Target, the C-terminal domain-containing bifunctional deaminase-reductase protein from Bacteroides: MKIQIAAILSADGYLWEKAGGAPSAFHSGKYGTERLEEYTLPLSPYSSLIELLDERRQGRDVSYLAEATPETMELIRGLLLYRLADEIILYVLPHKQEKGICFAEPTALFGWELAEERPLKDGIRRKTYRRKG

Starting design, a 90-residue minibinder: GREELLRRIRDLAENAEDNADFPRGLADLLFAVLDSGDPELIEAFQEAVREGIARLRRKGKSEESRMYIRLLREALDFVAKRAREMAARQ

Computed backbone of the complex, before any changes:
């Protein structure tokens, strides 16, 4: 079982507001996200953390994606508190937004490290963080 | 064993927010109680969760208390689901 958190951020670290106002950008591939869409089932703001812990305990062969939006941020906090999240993937856009919901740098959390940083097209950078243990 | 689970259940009712590993500790206890198959432990767990919710509500509302209450309510819902599944097999 694998759980990934993905976010589209402005250059100044805010959740990109246009990502939450349209069909999921991760499904459209707009930001180079096609591979995540292919292998994952979406988590909703109302997904049960206890059910996810039970599925992990059972060793189910399933992959989930939590897209960071204003509506899913409470779920994402729970995924981090329960140590359910395996990876955090940030798509950093080259544009400042100067307002909104700030997404904290994952290395500020205990046990997270930057595993990969890669430039994508159109000035977008993808940063992949993995939990060390 | 059974006595250790009862101790952890009583601790849940009295000290939920004081547990540094509360979210994982709650889940681990829930699964251990369900795996025991002991109806008395299951009922004691449910009573302890309800008491924990009531105590957190008396302490007032904060973002942290709201998250803990959500987790406790999810635990109750999960136990109720498993009880229905067990009854359906009998």
């Amino acid at each position: 079982m694998k759980i990934q958190i993905a976010a589209i951020l402005s250059a100044d670290g805010y959740l990109w507001e246009k990502a939450g106002g349209a069909p999921s950008a991760f499904h459209s591939g707009k930001y180079g996200t096609e591979r995540l869409e292919e292998y994952t089932l979406p988590l909703s703001p109302y997904s049960s953390l206890i059910e996810l812990l039970d599925e992990r305990r059972q060793g189910r062969d399933v992959s989930y994606l939590a897209e960071a939006t204003p509506e899913t941020m409470e779920l994402i906090r729970g995924l981090l508190l329960y140590r359910l999240a395996d990876e955090i993937i940030l798509y950093v856009l080259p544009h400042k937004q100067e307002k909104g919901i700030c997404f904290a740098e994952p290395t500020a959390l205990f046990g997270w490290e930057l595993a990969e940083e890669r430039p994508l097209k159109d000035g977008i950078r993808r940063k992949t963080y993995r939990r060390k243990g | 064993g059974r006595e250790e689970l009862l101790r952890r259940i009583r601790d849940l009712a009295e000290n939920a927010e004081d547990n540094a590993d509360f979210p994982r500790g709650l889940a681990d206890l829930l699964f251990a109680v369900l795996d025991s198959g002991d109806p008395e432990l299951i009922e004691a767990f449910q009573e302890a969760v309800r008491e924990g919710i009531a105590r957190l509500r008396r302490k007032g509302k904060s973002e942290e208390s709201r998250m803990y209450i959500r987790l406790l309510r999810e635990a109750l819902d999960f136990v109720a689901k498993r009880a229905r599944e067990m009854a359906a097999r009998q």

The site comprised a target loop, P45 to S48, and helical stretches from L49 to R57 and from E74 to Y82. It mixed hydrophobic side chains (I50, L53, L81, Y82) with charged ones (E51, D54, R57, E74, R77), and the binder faced it with its second and fourth helices. All structures and outcomes here were computed, and none was measured.

## Variant 1: R24Q

Predicted binding improved after R24Q. On the binder's second helix, R24 had sat near the like charge of target R83. Neutral glutamine probably relieved that repulsion, and it also lay against target Y82 and hydrogen-bonded to its backbone. The mutation was carried forward.

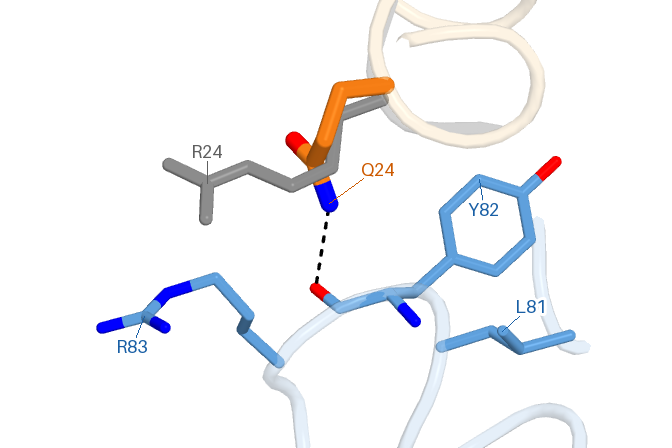
R24Q beside target L81, Y82 and R83, with the old side chain gray, the new one orange and target residues blue. Only one of the repeated predictions is pictured each time, with dashes for its possible hydrogen bonds; the text follows the consensus of the predictions, so the two can differ.

## Variant 2: E74N

The E74N variant underperformed the best design so far in predicted binding. Binder E74, on the fourth helix, had rested against target S48, L49 and I50 and hydrogen-bonded to the backbone of L49 and I50. Asparagine kept the bond to L49 but lost that to I50. A carboxylate suits backbone NH groups, and the shorter, neutral amide probably matched them less well.

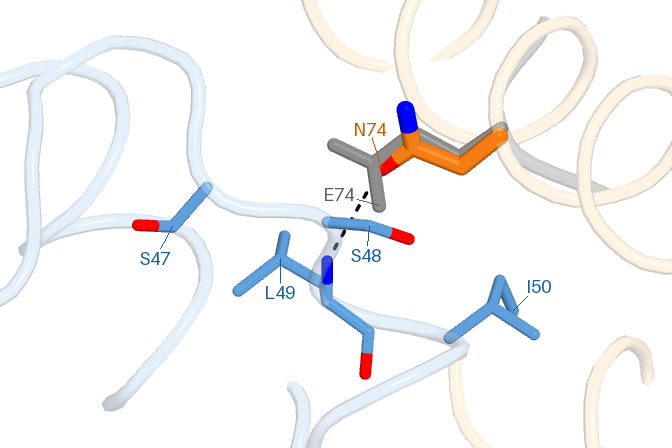
E74N with target S47, S48, L49 and I50.

## Variant 3: F31E

F31E greatly weakened predicted affinity. On the second helix, F31 had covered target L53, D54 and R57. Glutamate reached only R57, forming a salt bridge while binder D35 lost its own to that residue. The new ion pair apparently could not repay the loss of the ring's broad nonpolar surface.

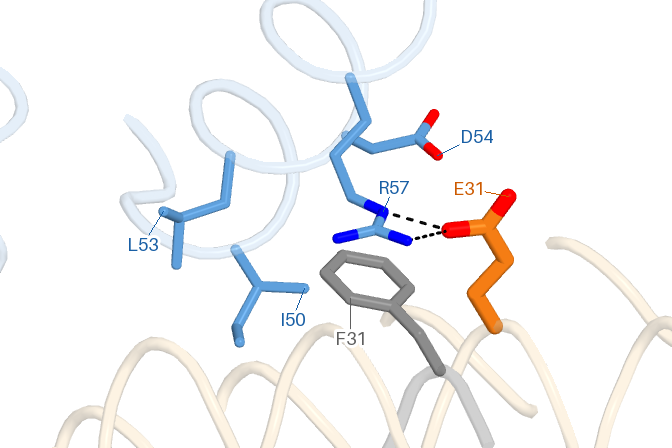
F31E with target I50, L53, D54 and R57.

## Variant 4: F31W

The F31W variant was predicted to be a better binder than the best design so far. Tryptophan preserved the contacts with target L53, D54 and R57 and extended to I50, suggesting that the larger ring covered this patch more fully. The gain came even though binder Q24 lost its hydrogen bond to target Y82. F31W was kept alongside R24Q.

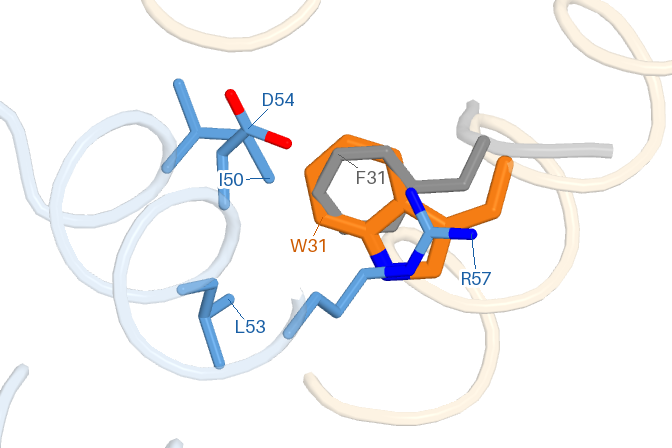
F31W against target I50, L53, D54 and R57.

## Variant 5: R70K

Modelled binding deteriorated sharply after R70K. From the fourth helix, binder R70 had hydrogen-bonded to the backbone of target P45 and S47, lain against target E74 and L75, and formed a salt bridge with that glutamate. Lysine merely grazed target E74. Positive charge alone seemed insufficient, probably because arginine's branched guanidinium can serve several partners at once.

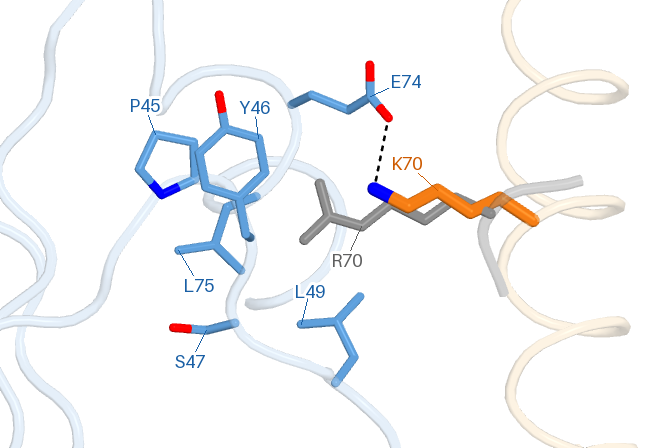
R70K with target P45, Y46, S47, L49, E74 and L75.

## Variant 6: K81D

In predicted binding, K81D fell far short of the best design so far. Binder K81, on the fourth helix, had formed a salt bridge with target E51. The variant could not be placed reliably on the target, so its contacts were unknown. Replacing an attractive charge pair with two acids was a plausible cause.

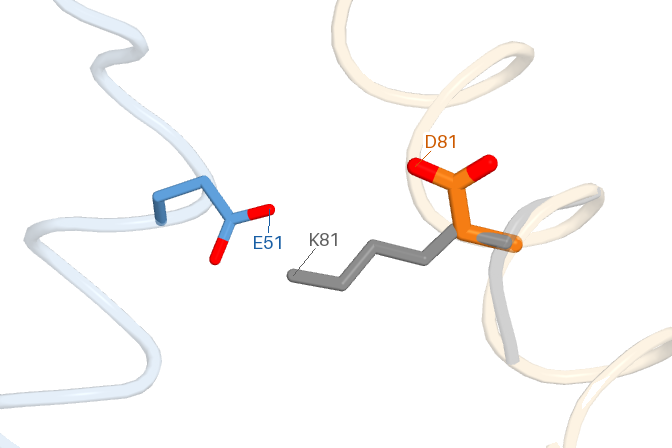
K81D near target E51, with the variant laid onto the earlier design's pose.

## Variant 7: R70M

R70M lowered the expected affinity steeply, and no dependable model of the complex emerged. Methionine is long and flexible, but it has neither the charge to pair with target E74 nor the donors to engage the backbone of target P45 and S47. Losing those polar interactions probably explained the result.

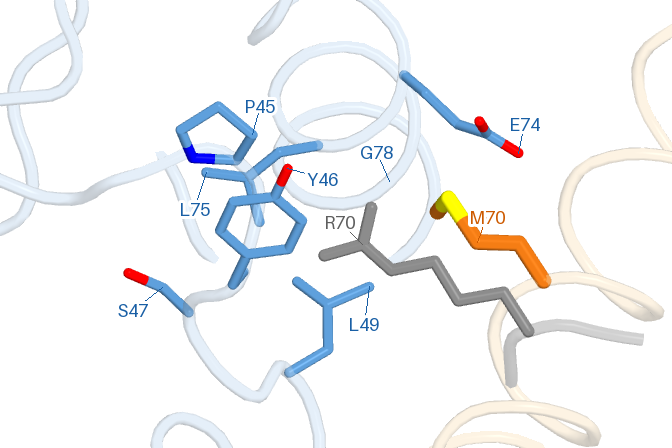
R70M with target P45, Y46, S47, L49, E74, L75 and G78.

## Variant 8: F78H

The F78H variant was a far worse predicted binder than the best design so far. On the fourth helix, F78 had lain across target I50, E51 and D54. Histidine hydrogen-bonded to E51 but left the other two, and contacts along the binder's second helix rearranged, with W31 leaving target I50 and L53. The smaller, more polar ring seemed a poor cover for I50.

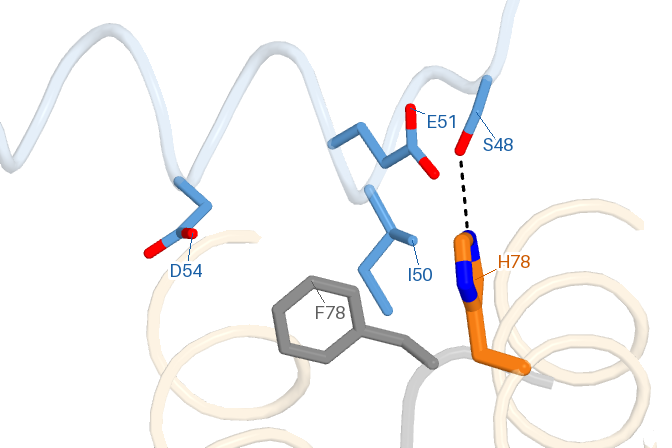
F78H with target S48, I50, E51 and D54.

## Variant 9: E74Y

Computed binding deteriorated greatly after E74Y, and the binder's placement became uncertain. Glutamate had fitted closely against the backbone of target L49 and I50. A bulky, neutral ring probably could neither occupy that space nor reproduce the carboxylate's hydrogen bonds.

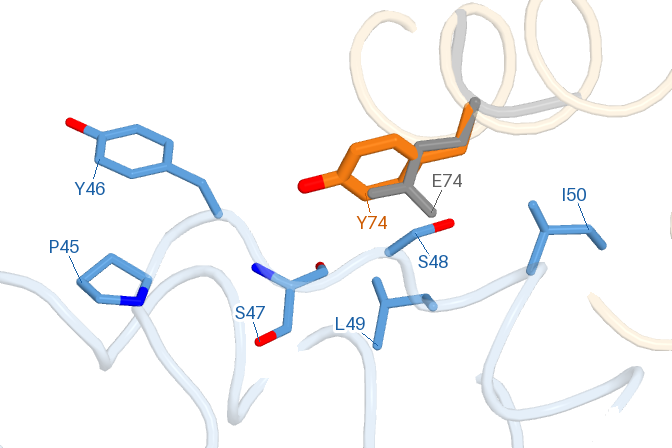
E74Y near target residues P45 to I50, with the variant laid onto the earlier design's pose.

## Variant 10: R70Q

The R70Q variant trailed the best design so far by a wide margin in predicted binding, and it yielded no trustworthy bound structure. Glutamine can donate hydrogen bonds, but it is shorter than arginine and uncharged. It was presumably unable to link the target's P45 and S47 backbone to target E74.

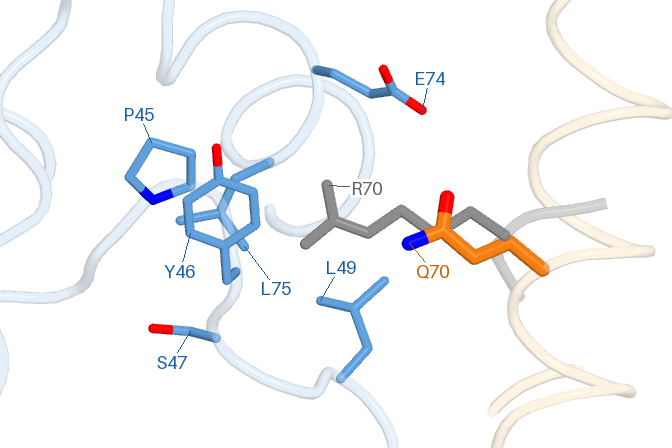
R70Q with target P45, Y46, S47, L49, E74 and L75.

## Variant 11: R66S

R66S greatly reduced predicted affinity. Binder R66, on the fourth helix, had only brushed target E74, and serine made no lasting contact. So slight a contact did not readily explain the result. However, binder R70 also stopped packing against target E74 and L75, so R66 may have supported it indirectly or contributed favorable charge near the acid.

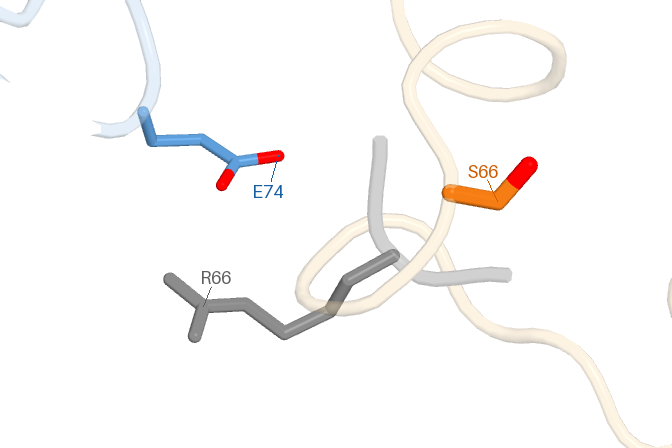
R66S near target E74.

## Variant 12: P23M

The P23M variant was modelled as a much poorer binder than the best design so far. On the second helix, P23 had nestled against target L81 and Y82. Methionine, although larger, scarcely reached Y82, and binder L30 and W31 both left target I50. Proline's compact, rigid ring may have set the helix in a position that a flexible chain could not maintain.

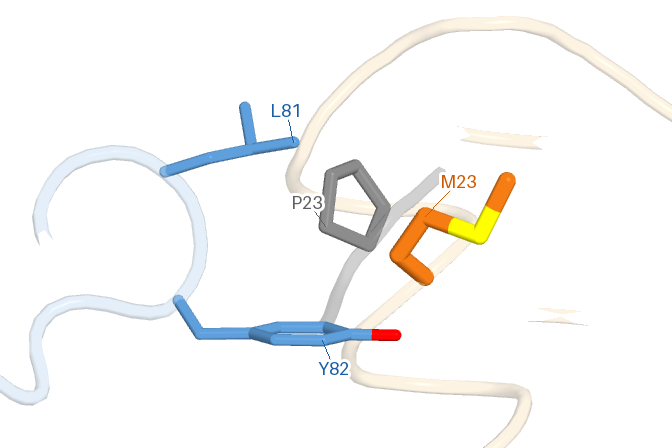
P23M with target L81 and Y82.

## Variant 13: L26P

Predicted binding remained comparable after L26P, which was not retained. Binder L26 had made only glancing contact with target Y82, and proline made none that persisted. Binder W31 left target I50, while binder L71 and A75 moved onto it. Proline often disrupts helices, but it may have been tolerated this close to the start of the second helix.

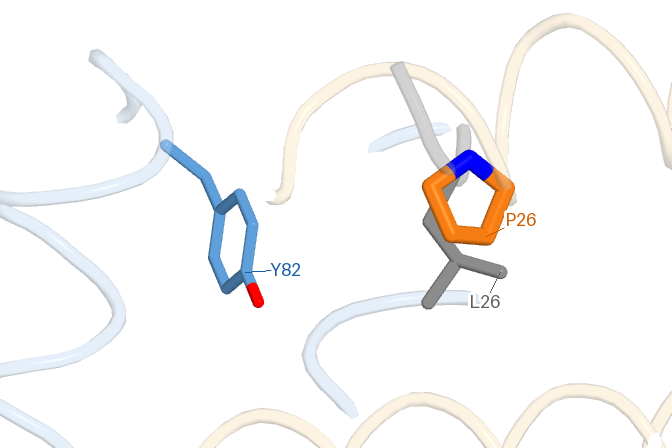
L26P near target Y82.

## Variant 14: W31N

The W31N variant badly underperformed the best design so far in computed binding. Asparagine touched only target R57, abandoning I50, L53 and D54, and the salt bridge from binder K81 to target E51 also disappeared. Together with the glutamate variant, this suggested that position 31 needed a broad aromatic surface.

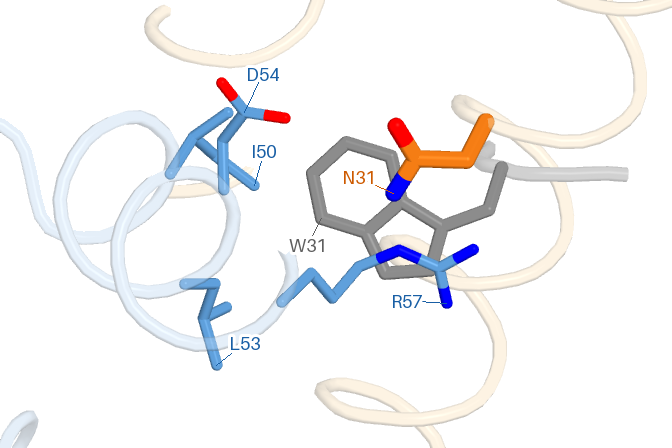
W31N with target I50, L53, D54 and R57.

## Variant 15: M67L

M67L improved predicted affinity. On the fourth helix, M67 had spread over target E74, R77, G78 and L81. Leucine touched only R77 and G78, while binder Y68 took up contact with target L81. Glycine leaves room on a helix surface, and the shorter, branched leucine may have settled there more neatly. M67L joined R24Q/F31W in the best design so far.

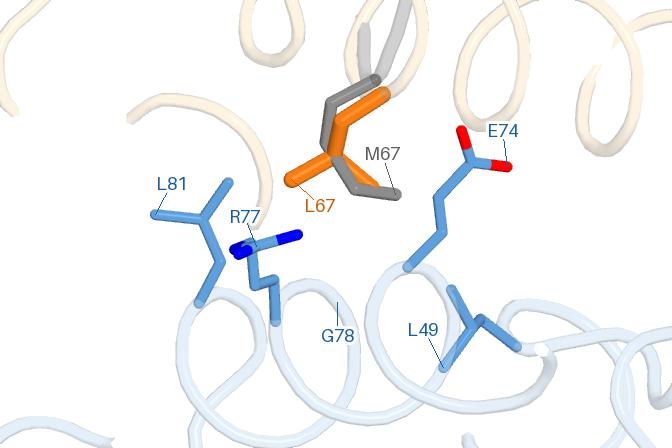
M67L with target L49, E74, R77, G78 and L81.

## Variant 16: R70M

With L67 now in place, the R70M variant was again a far worse predicted binder than the best design so far. This time the contacts could be read: methionine rested on target E74 but lost the salt bridge, the contact with target L75 and the backbone bonds to target P45 and S47. This supported the inference that arginine's polar head was the essential feature.

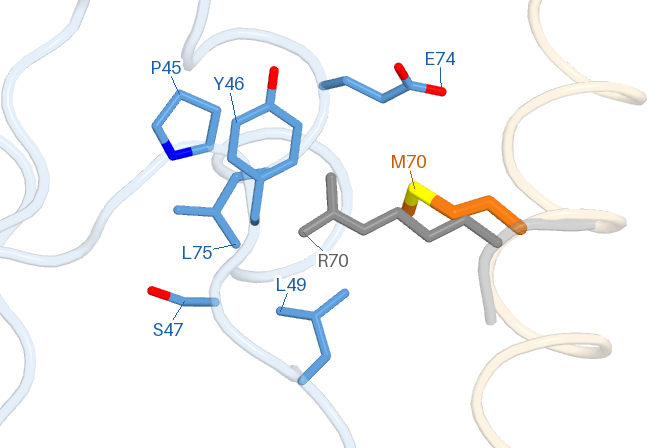
R70M in the L67 design, with target P45, Y46, S47, L49, E74 and L75.

## Variant 17: E74Q

Modelled binding deteriorated after E74Q. Glutamine at binder position 74 hydrogen-bonded to the backbone of target S47 and L49, but no longer to I50, and binder L30 and W31 also left I50. Because glutamine matches glutamate in length, the result pointed to the carboxylate itself, whose oxygens can both accept hydrogen bonds.

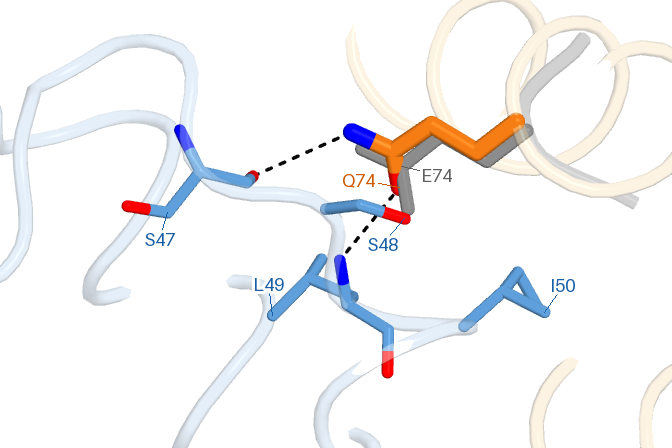
E74Q with target S47, S48, L49 and I50.

## Variant 18: K81R

The K81R variant paralleled the best design so far in predicted binding. Arginine preserved the salt bridge to target E51, and no other contact changed. Set beside the aspartate variant, this suggested that position 81 needed a positive charge but was indifferent to its shape. Lysine was retained.

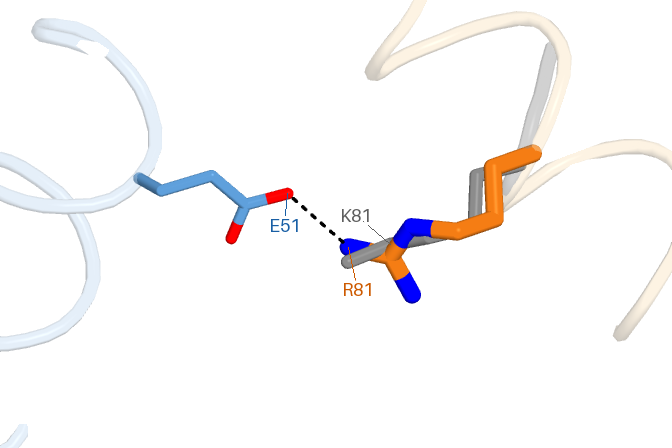
K81R with target E51.

## Variant 19: A27L

A27L left predicted affinity about as it was. On the second helix, A27 had lightly touched target I50, L53 and Y82, whereas leucine pressed against L53, D54 and R57. Binder D28 gained a salt bridge to target R57, but binder P23 left target L81, and binder L30 and W31 left target I50. The gains and losses apparently cancelled, and the mutation was not kept.

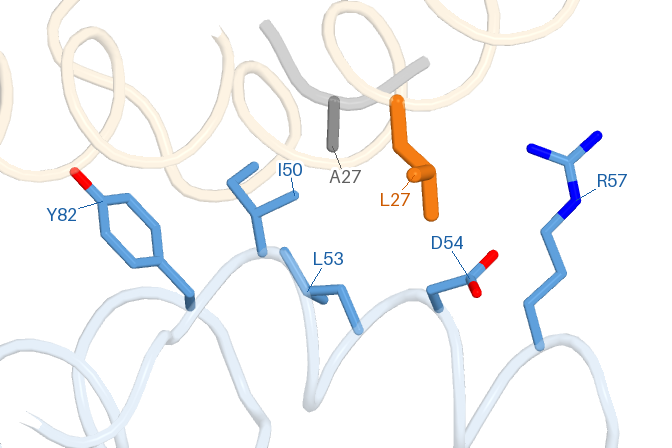
A27L with target I50, L53, D54, R57 and Y82.

## The final design

The best design overall was R24Q/F31W/M67L, which had a confidently modelled interface and was predicted to bind far better than the starting design.

Final sequence: GREELLRRIRDLAENAEDNADFPQGLADLLWAVLDSGDPELIEAFQEAVREGIARLRRKGKSEESRLYIRLLREALDFVAKRAREMAARQ

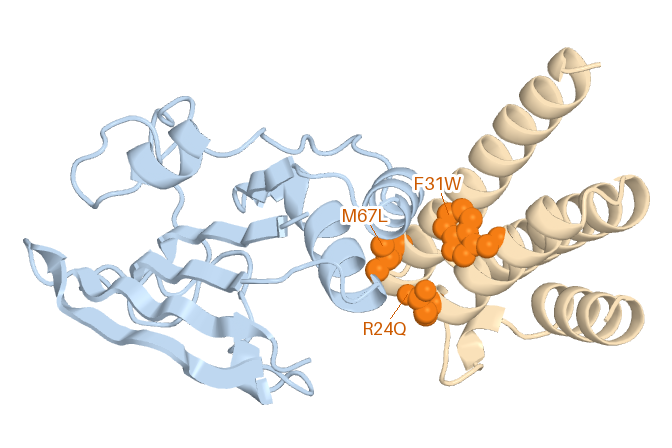
The final complex, with the target pale blue, the binder pale orange and the side chains that differ from the start as orange spheres.

The predictions favored two precise polar anchors on the binder's fourth helix. Position 70 needed arginine, joining the target's P45 and S47 backbone to target E74, and position 74 needed glutamate against the backbone of target L49 and I50. Even close chemical relatives fell short at both. Position 81 accepted either lysine or arginine opposite target E51, and arginine was preferred to serine at 66 despite little direct contact.

Around these anchors, the predictions favored aromatic cover for the target helix bearing I50, with tryptophan at binder position 31 and phenylalanine at 78. Compact nonpolar residues suited the other target helix, with proline at 23 against L81 and Y82, and leucine at 67 over R77 and G78. The changes to avoid were polar replacements for the aromatic rings, a bulky ring at 74, and like charges facing each other, whether an acid at 81 near target E51 or arginine at 24 near target R83.